The target is dehydrogenase/reductase SDR family member 6.

Target sequence: MNLNVRSMYLMIRTFLPKMLKQKSGNIINMSSVASSIKGVVNRCVYSTSKAAVIGLTKSVAADFIEQGIRCNCICPGTVDTPSLRERIQARPDPEQALQDFLDRQKTGRMATAEEVAHLFVYLASDESAYVTGNELIIDGGWSL

Starting binder: MLKLNLIVEEFKKTGKEIEINPFYETEEERKDQLDIMEVVKKKYEEMGFKLVSIRDDSDLLNQ

Modelled complex:
């Protein structure tokens, strides 16, 4: 049995009471474009779980905004990571595998991990204080 | 041992607390998200945050 939804709920139950007591908390969840944002072939369970993360994010933000809680999620497309590069190189035709990933994004390239991390930096900073309950897409136009 | 579907990372700085939840479905996704989190961790440390807790699904289920 897949426990992704249960794990999301347990996270909220376990850590939220501490944040509510101190009236301060900033929760950043990681979702995906492959979710309620964009239907992606052969990703039914994955996308359903990631859509649940978006719903969870909005519910926590709405329920606890008056108690000083911010809750957002980041929805990447394809991110160029060492682990992804290893999987690409393990394919029978690594050049074609790489091209397939690049073709997803309207920009013709994958995001760097650094580019995604800048969004985490923004959400951690005071400059984003008015941002809550948001699914923040960073996908090079893939979901367009 | 239970399959890990969640790793919770808590970061603290005076008067601020951040919780990051890299939810994942597969081991491939977990590795990708941890790669991203290594970059995030370095940037948060540069901002003055300290990583104070890492917990997984098994820690959560035992509470």
């Amino acid at each position: 049995m897949n426990l992704n939804v249960r794990s999301m709920y347990l996270m909220i139950r376990t850590f939220l009471p501490k944040m509510l007591k101190q009236k301060s908390g900033n929760i950043i969840n990681m979702s995906s474009v492959a979710s309620s944002i964009k239907g992606v072939v052969n990703r039914c369970v994955y996308s359903t779980s990631k859509a649940a993360v978006i719903g969870l994010t909005k519910s926590v933000a709405a329920d606890f905004i008056e108690q000083g809680i911010r809750c957002n999620c980041i929805c990447p497309g394809t991110v160029d990571t060492p682990s992804l590069r290893e999987r690409i190189q393990a394919r029978p035709d690594p050049e074609q595998a790489l091209q397939d990933f690049l073709d997803r994004q309207k920009t013709g390239r994958m995001a760097t991990a650094e580019e995604v991390a800048h969004l985490f930096v923004y959400l951690a900073s005071d400059e984003s204080a008015y941002v809550t309950g948001n699914e923040l897409i960073i996908d090079g136009g893939w979901s367009l | 041992m239970l399959k890990l579907n969640l790793i919770v990372e808590e970061f603290k700085k005076t008067g601020k607390e951040i919780e990051i939840n890299p939810f994942y479905e597969t081991e491939e996704e977990r590795k990708d998200q941890l790669d991203i989190m290594e970059v995030v961790k370095k940037k948060y440390e540069e901002m003055g945050f300290k990583l104070v807790s890492i917990r997984d699904d098994s820690d959560l289920l035992n509470q």

Every structure and outcome here is computed by a model, not measured at the bench.

The first mutant changes the binder at Asn21Arg and Glu25Gln, and is predicted to bind far more weakly than the starting design, which remains the incumbent. Originally, Asn21 pairs its backbone with the target's strand at Ile28 and Met30 and hydrogen-bonds to Asn29, while loop residue Glu25 meets target Asn4 and Tyr46. The model cannot place the mutant reliably, so neither change can be singled out.

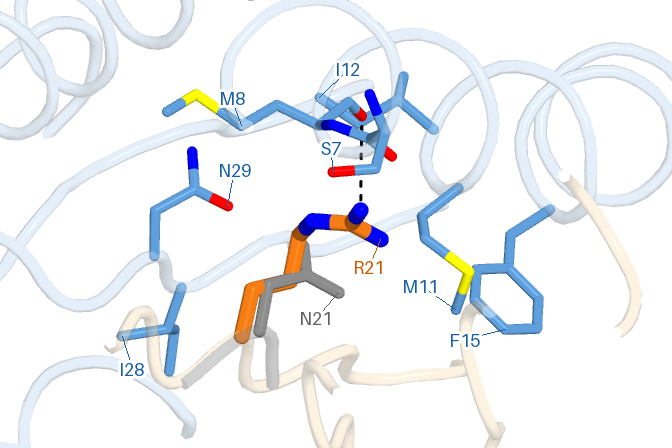
Asn21Arg near target Phe15, Ile28 and Asn29, with the old side chain gray, the new one orange and the target's residues blue. Dashes in these pictures mark polar contacts in a single prediction; the description keeps to bonds found in a majority of the models.

Ile20Val with Val40Glu is predicted to be severely damaging. The smaller strand residue, Val20, still lies against target Phe120. Helix residue 40 keeps Phe120 too, but loses target Ala117. A carboxylate beside these nonpolar groups is a plausible cost, though the trimming at 20 may contribute.

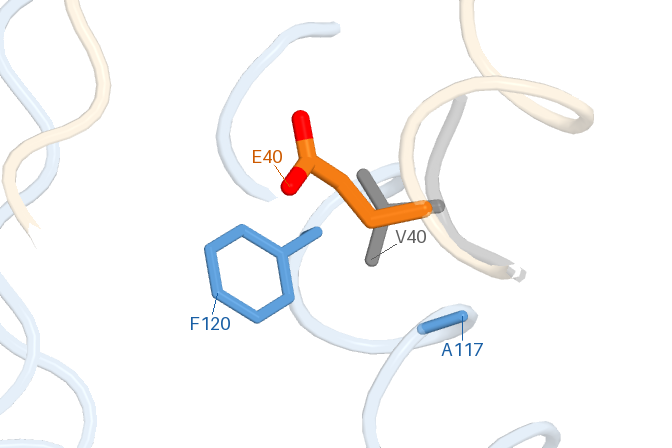
Val40Glu with target Ala117 and Phe120.

Combining Glu17Asp and Ile20Tyr gives a binder much less likely to bind, by the model. Asp17 retains the salt bridge to target Lys18 and the hydrogen bond to Gln22, but loses its backbone bond to Asn26. Tyr20 reaches target Met30 as well as Phe120, while the binder's Tyr44 loses its hydrogen bond to Phe120's backbone. The larger ring may disturb the fit of strand and helix.

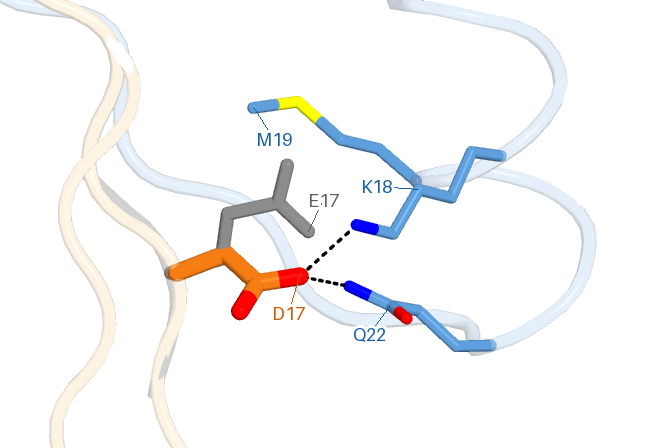
Glu17Asp with target Lys18, Met19 and Gln22.

For Gly15Leu and Leu60Met, the predicted effect is strongly negative. In the incumbent, Gly15 only grazes target Ser24, and Leu60 rests on target Met11, Thr14 and Phe15. No dependable pose emerges. Glycine allows loop shapes that leucine resists, so the trouble might lie in the binder's own fold.

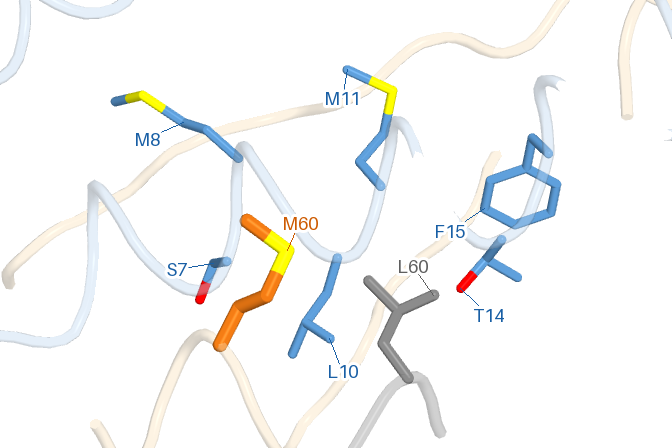
Leu60Met laid onto the earlier pose, near target Met11, Thr14 and Phe15.

The mutant carrying Ile18Glu and Lys31Thr is predicted to bind much more weakly. Ile18 sits against target Ile28 and Ala124, whereas Glu18 finds no lasting partner, and the pose shifts. Helix position 31 is peripheral with either residue, which makes the charge at a hydrophobic site the likelier cause.

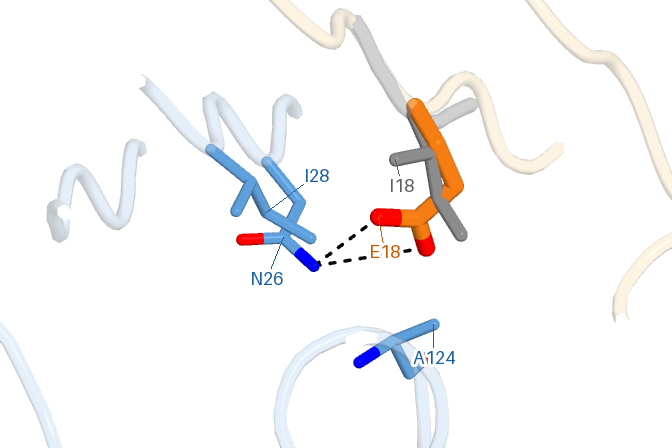
Ile18Glu with target Asn26, Ile28 and Ala124.

Asn21Ala and Glu28Tyr together have a large negative predicted effect. Ala21 preserves the backbone pairing but cannot hydrogen-bond to target Asn29. Tyr28, on the first helix, still touches target Arg87 but gives up the salt bridge. Either lost polar link could matter.

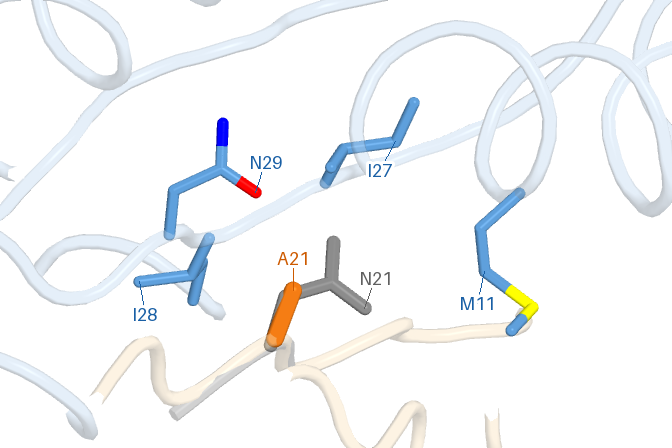
Asn21Ala near target Ile27, Ile28 and Asn29.

With Asp32Ser and Gln33Glu, the binder is less likely to bind, by the model. Helix residue Asp32 engages target Thr81, the backbone of Leu84 and the charge of Arg87, and serine keeps only Thr81 of these. Glu33 stays on target Met30 and gains a salt bridge to Lys50, but the binder's Glu29 loses its own bridge to that lysine. The new pairing seems merely to replace an old one.

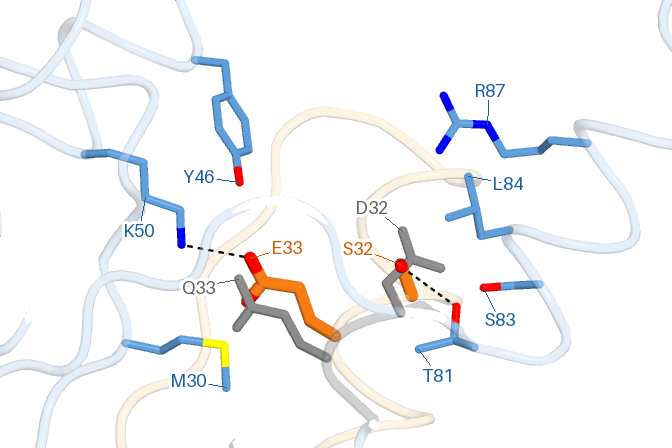
Asp32Ser and Gln33Glu among target Met30, Lys50, Thr81, Leu84 and Arg87.

Glu17Pro plus Val39Met is predicted to be damaging. Pro17 keeps the backbone bond to target Asn26, trading polar links to Lys18 and Gln22 for contact with Met19 and Ser24. Met39 adds target Ala113 to the valine's partners, Glu114 and Ala117. The extra packing apparently does not compensate, and proline may also strain the strand.

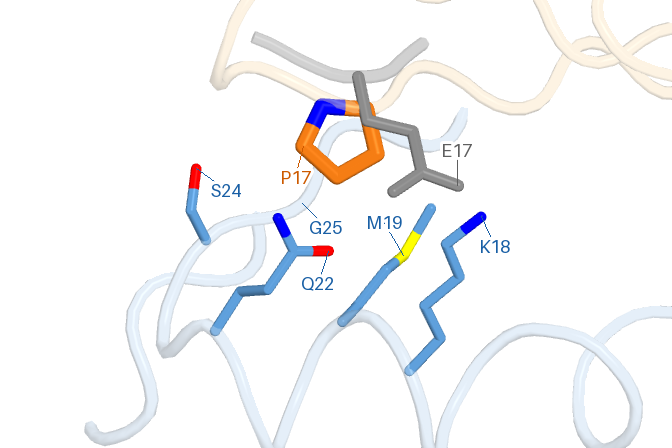
Glu17Pro near target Lys18, Met19, Gln22 and Ser24.

Pairing Asn21Arg with Phe49Tyr yields a mutant predicted to bind more tightly. Arg21 keeps the backbone pairing and, in place of the hydrogen bond to target Asn29, lies along both Ile27 and Asn29, a role that suits its long aliphatic stem. Loop residue 49 only skims target Ala124 before and after. The first mutant also had Arg21, so either Glu25Gln was harmful there or Tyr49 helps here. Both changes pass into the new incumbent.

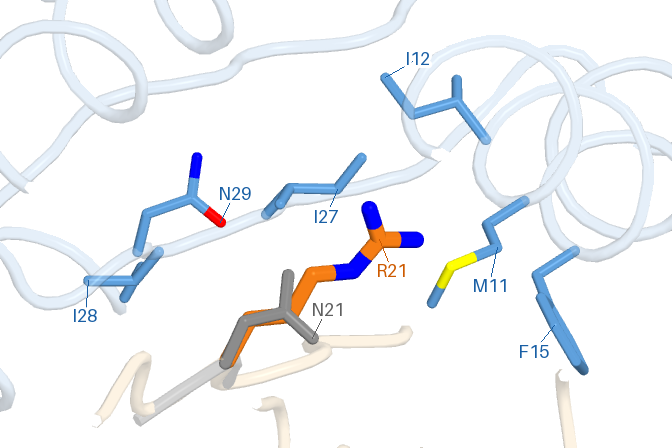
Asn21Arg beside target Phe15, Ile27, Ile28 and Asn29.

Glu10Gln and Val39Tyr are predicted to be tolerated, with no clear gain, so the incumbent stays. On the first strand, Gln10 drops a salt bridge to target Lys18. Tyr39 keeps target Ala113 and Glu114 but leaves Ala117. Both positions appear forgiving, unless their effects cancel.

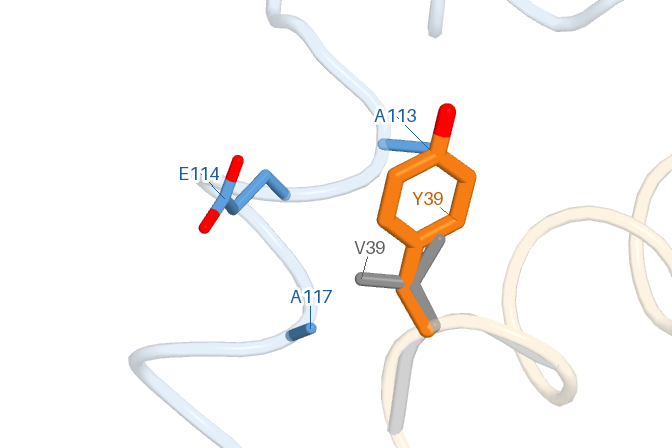
Val39Tyr with target Ala113, Glu114 and Ala117.

The predicted effect of Glu19Gln with Asp32Pro is negative. Gln19 maintains the backbone pairing with target Asn26 and Ile28 and the contact with Met19, and adds Phe15. Pro32 merely rests on target Ser83, abandoning Thr81, Leu84 and Arg87. As with serine earlier, losing the aspartate's network is a likely cost, and proline can also distort a helix.

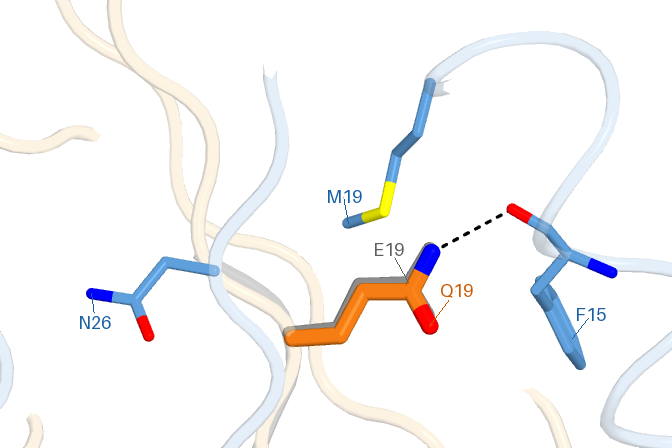
Glu19Gln with target Phe15, Met19 and Asn26.

Glu17Met and Leu60Gln leave predicted binding about the same, and are not kept. Met17 loses the hydrogen bond to target Gln22, but lies against Lys18 and Met19 with the Asn26 backbone bond intact. Gln60 lets go of target Met11 and Phe15. This suggests that neither an acid at 17 nor a leucine at 60 is essential.

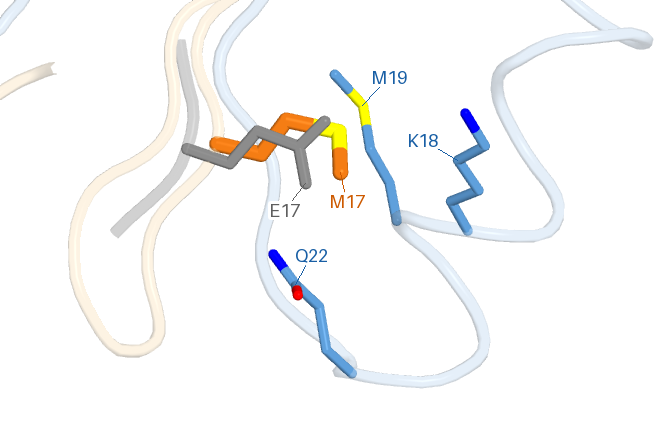
Glu17Met with target Lys18, Met19 and Gln22.

Leu2Val and Lys3Ile make the binder far less likely to bind, by the model. In the incumbent, Leu2 just brushes target Leu3, and Lys3 has no consistent partner. The mutant has no trustworthy pose, and such sparse contacts do not explain the drop.

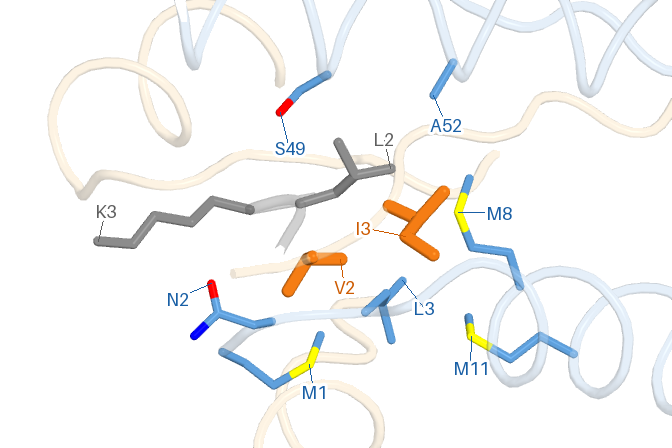
Leu2Val and Lys3Ile laid onto the earlier pose, near target Asn2, Leu3 and Ser49.

A mutant with Asn5Leu and Glu25Tyr is predicted to bind far more weakly. Strand position 5 stays clear of the target either way. Glu25 lies against target Tyr46, but Tyr25 hardly reaches Ser49, and the binder's Arg21 moves from target Ile27 and Asn29 to Phe15. A bulky ring in this loop may unsettle the adjoining strand.

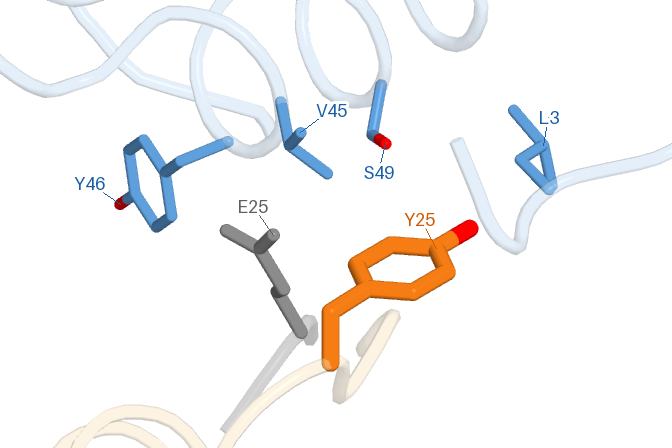
Glu25Tyr near target Val45, Tyr46 and Ser49.

Pro22Leu with Glu28Asp is predicted to be advantageous. Pro22 scarcely meets target Met30, whereas Leu22 settles against it, as does the binder's Ile36. Leucine offers more hydrophobic reach and suits a strand better than proline. Asp28 preserves the salt bridge to target Arg87. The contacts point to Leu22, though its effect is not isolated. This mutant becomes the incumbent.

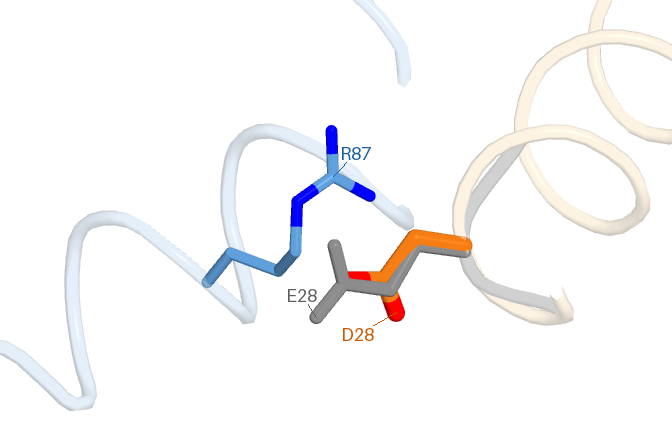
Glu28Asp with target Arg87.

Leu4Ala and Gln33Asn are predicted to be highly damaging. Leu4 rests on target Ser49, while Ala4 lies at Met11 instead, and the binder's Leu2 and Leu6 lose target Val45 and Met11, respectively. Asn33 still touches target Met30. Shrinking residue 4 seems to rearrange the binder's N-terminal stretch, though the shorter amide at 33 could share the blame.

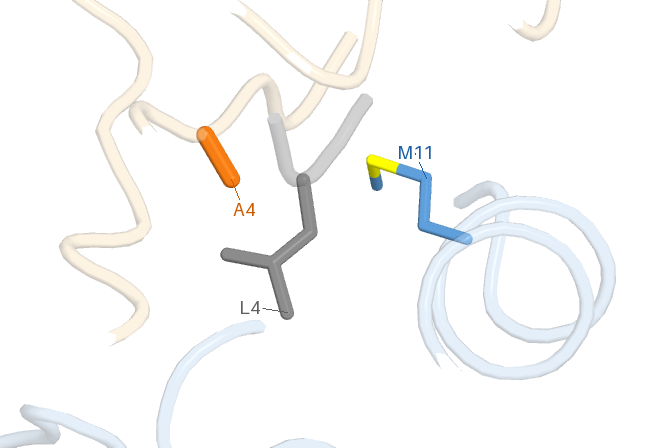
Leu4Ala with target Met11, the old binder laid onto the new pose.

For Met1Leu with Glu17Gln, the predicted effect is sharply negative. Residue 1 has no stable target contact in either form. Gln17 keeps only the backbone bond to target Asn26, losing Lys18, Met19 and Gln22. Since uncharged Met17 was tolerated, charge alone is an unlikely explanation. Methionine supplied packing that glutamine does not, and Leu1 may also play a part.

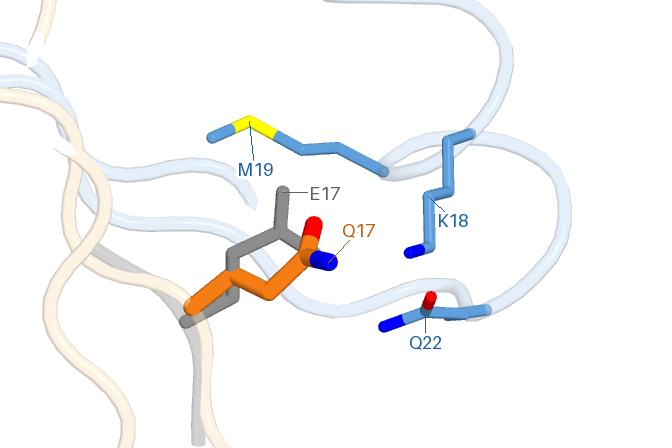
Glu17Gln with target Lys18, Met19 and Gln22.

Arg21Gln and Leu22Pro leave the binder much less likely to bind, by the model. Gln21 holds the backbone pairing and hydrogen-bonds to target Asn29, but loses Ile27, while Pro22 withdraws from target Met30. Reversing these contacts together fits the idea that packing along this strand matters, without showing which counts more.

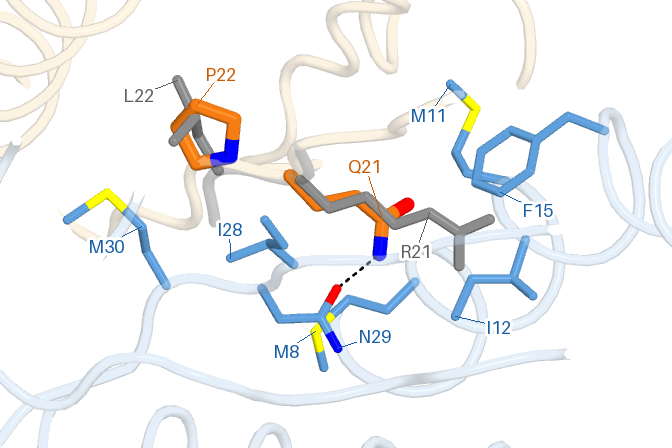
Arg21Gln and Leu22Pro near target Ile28, Asn29 and Met30.

The best design carries Asn21Arg, Pro22Leu, Glu28Asp and Phe49Tyr. It has a confidently modelled interface and is predicted to bind far more tightly than the starting binder.

Final sequence: MLKLNLIVEEFKKTGKEIEIRLFYETEDERKDQLDIMEVVKKKYEEMGYKLVSIRDDSDLLNQ

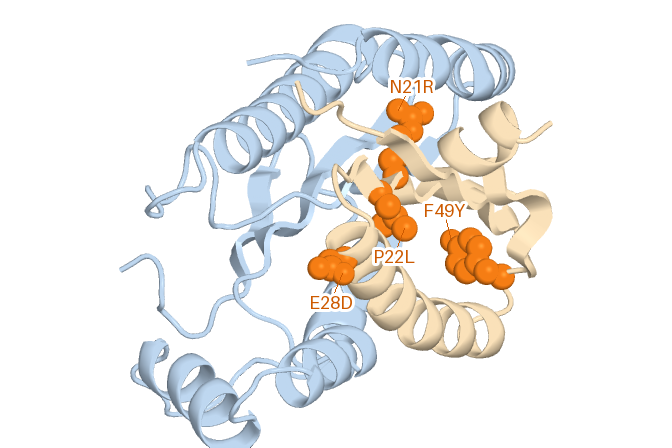
The whole final complex, with the target pale blue, the binder pale orange and the changed side chains as orange spheres.

The predictions favor a binder whose residues 17 to 21 pair backbone to backbone with the target's strand at Asn26, Ile28 and Met30. Along that strand, they favor glutamate or methionine at 17, isoleucine at 18 and 20 against target Ile28, Ala124 and Phe120, arginine at 21 along Ile27 and Asn29, and leucine at 22 on Met30. The binder's first helix brings acids at 28 and 32 to target Arg87, with Asp32 also holding Thr81 and Leu84. Its Ile36, Val40 and Tyr44 cover the target's nonpolar surface from Val116 to Ala124.

Binder positions 10, 39 and 60 look more permissive. Because the changes came in pairs, the cautions are inferences: avoid charges at 18 and 40, loss of the acids facing target Arg87, and proline at 22 or 32. Glu25, Gly15 and the N-terminal residues are also best left alone, since mutants altering them fared poorly in the model.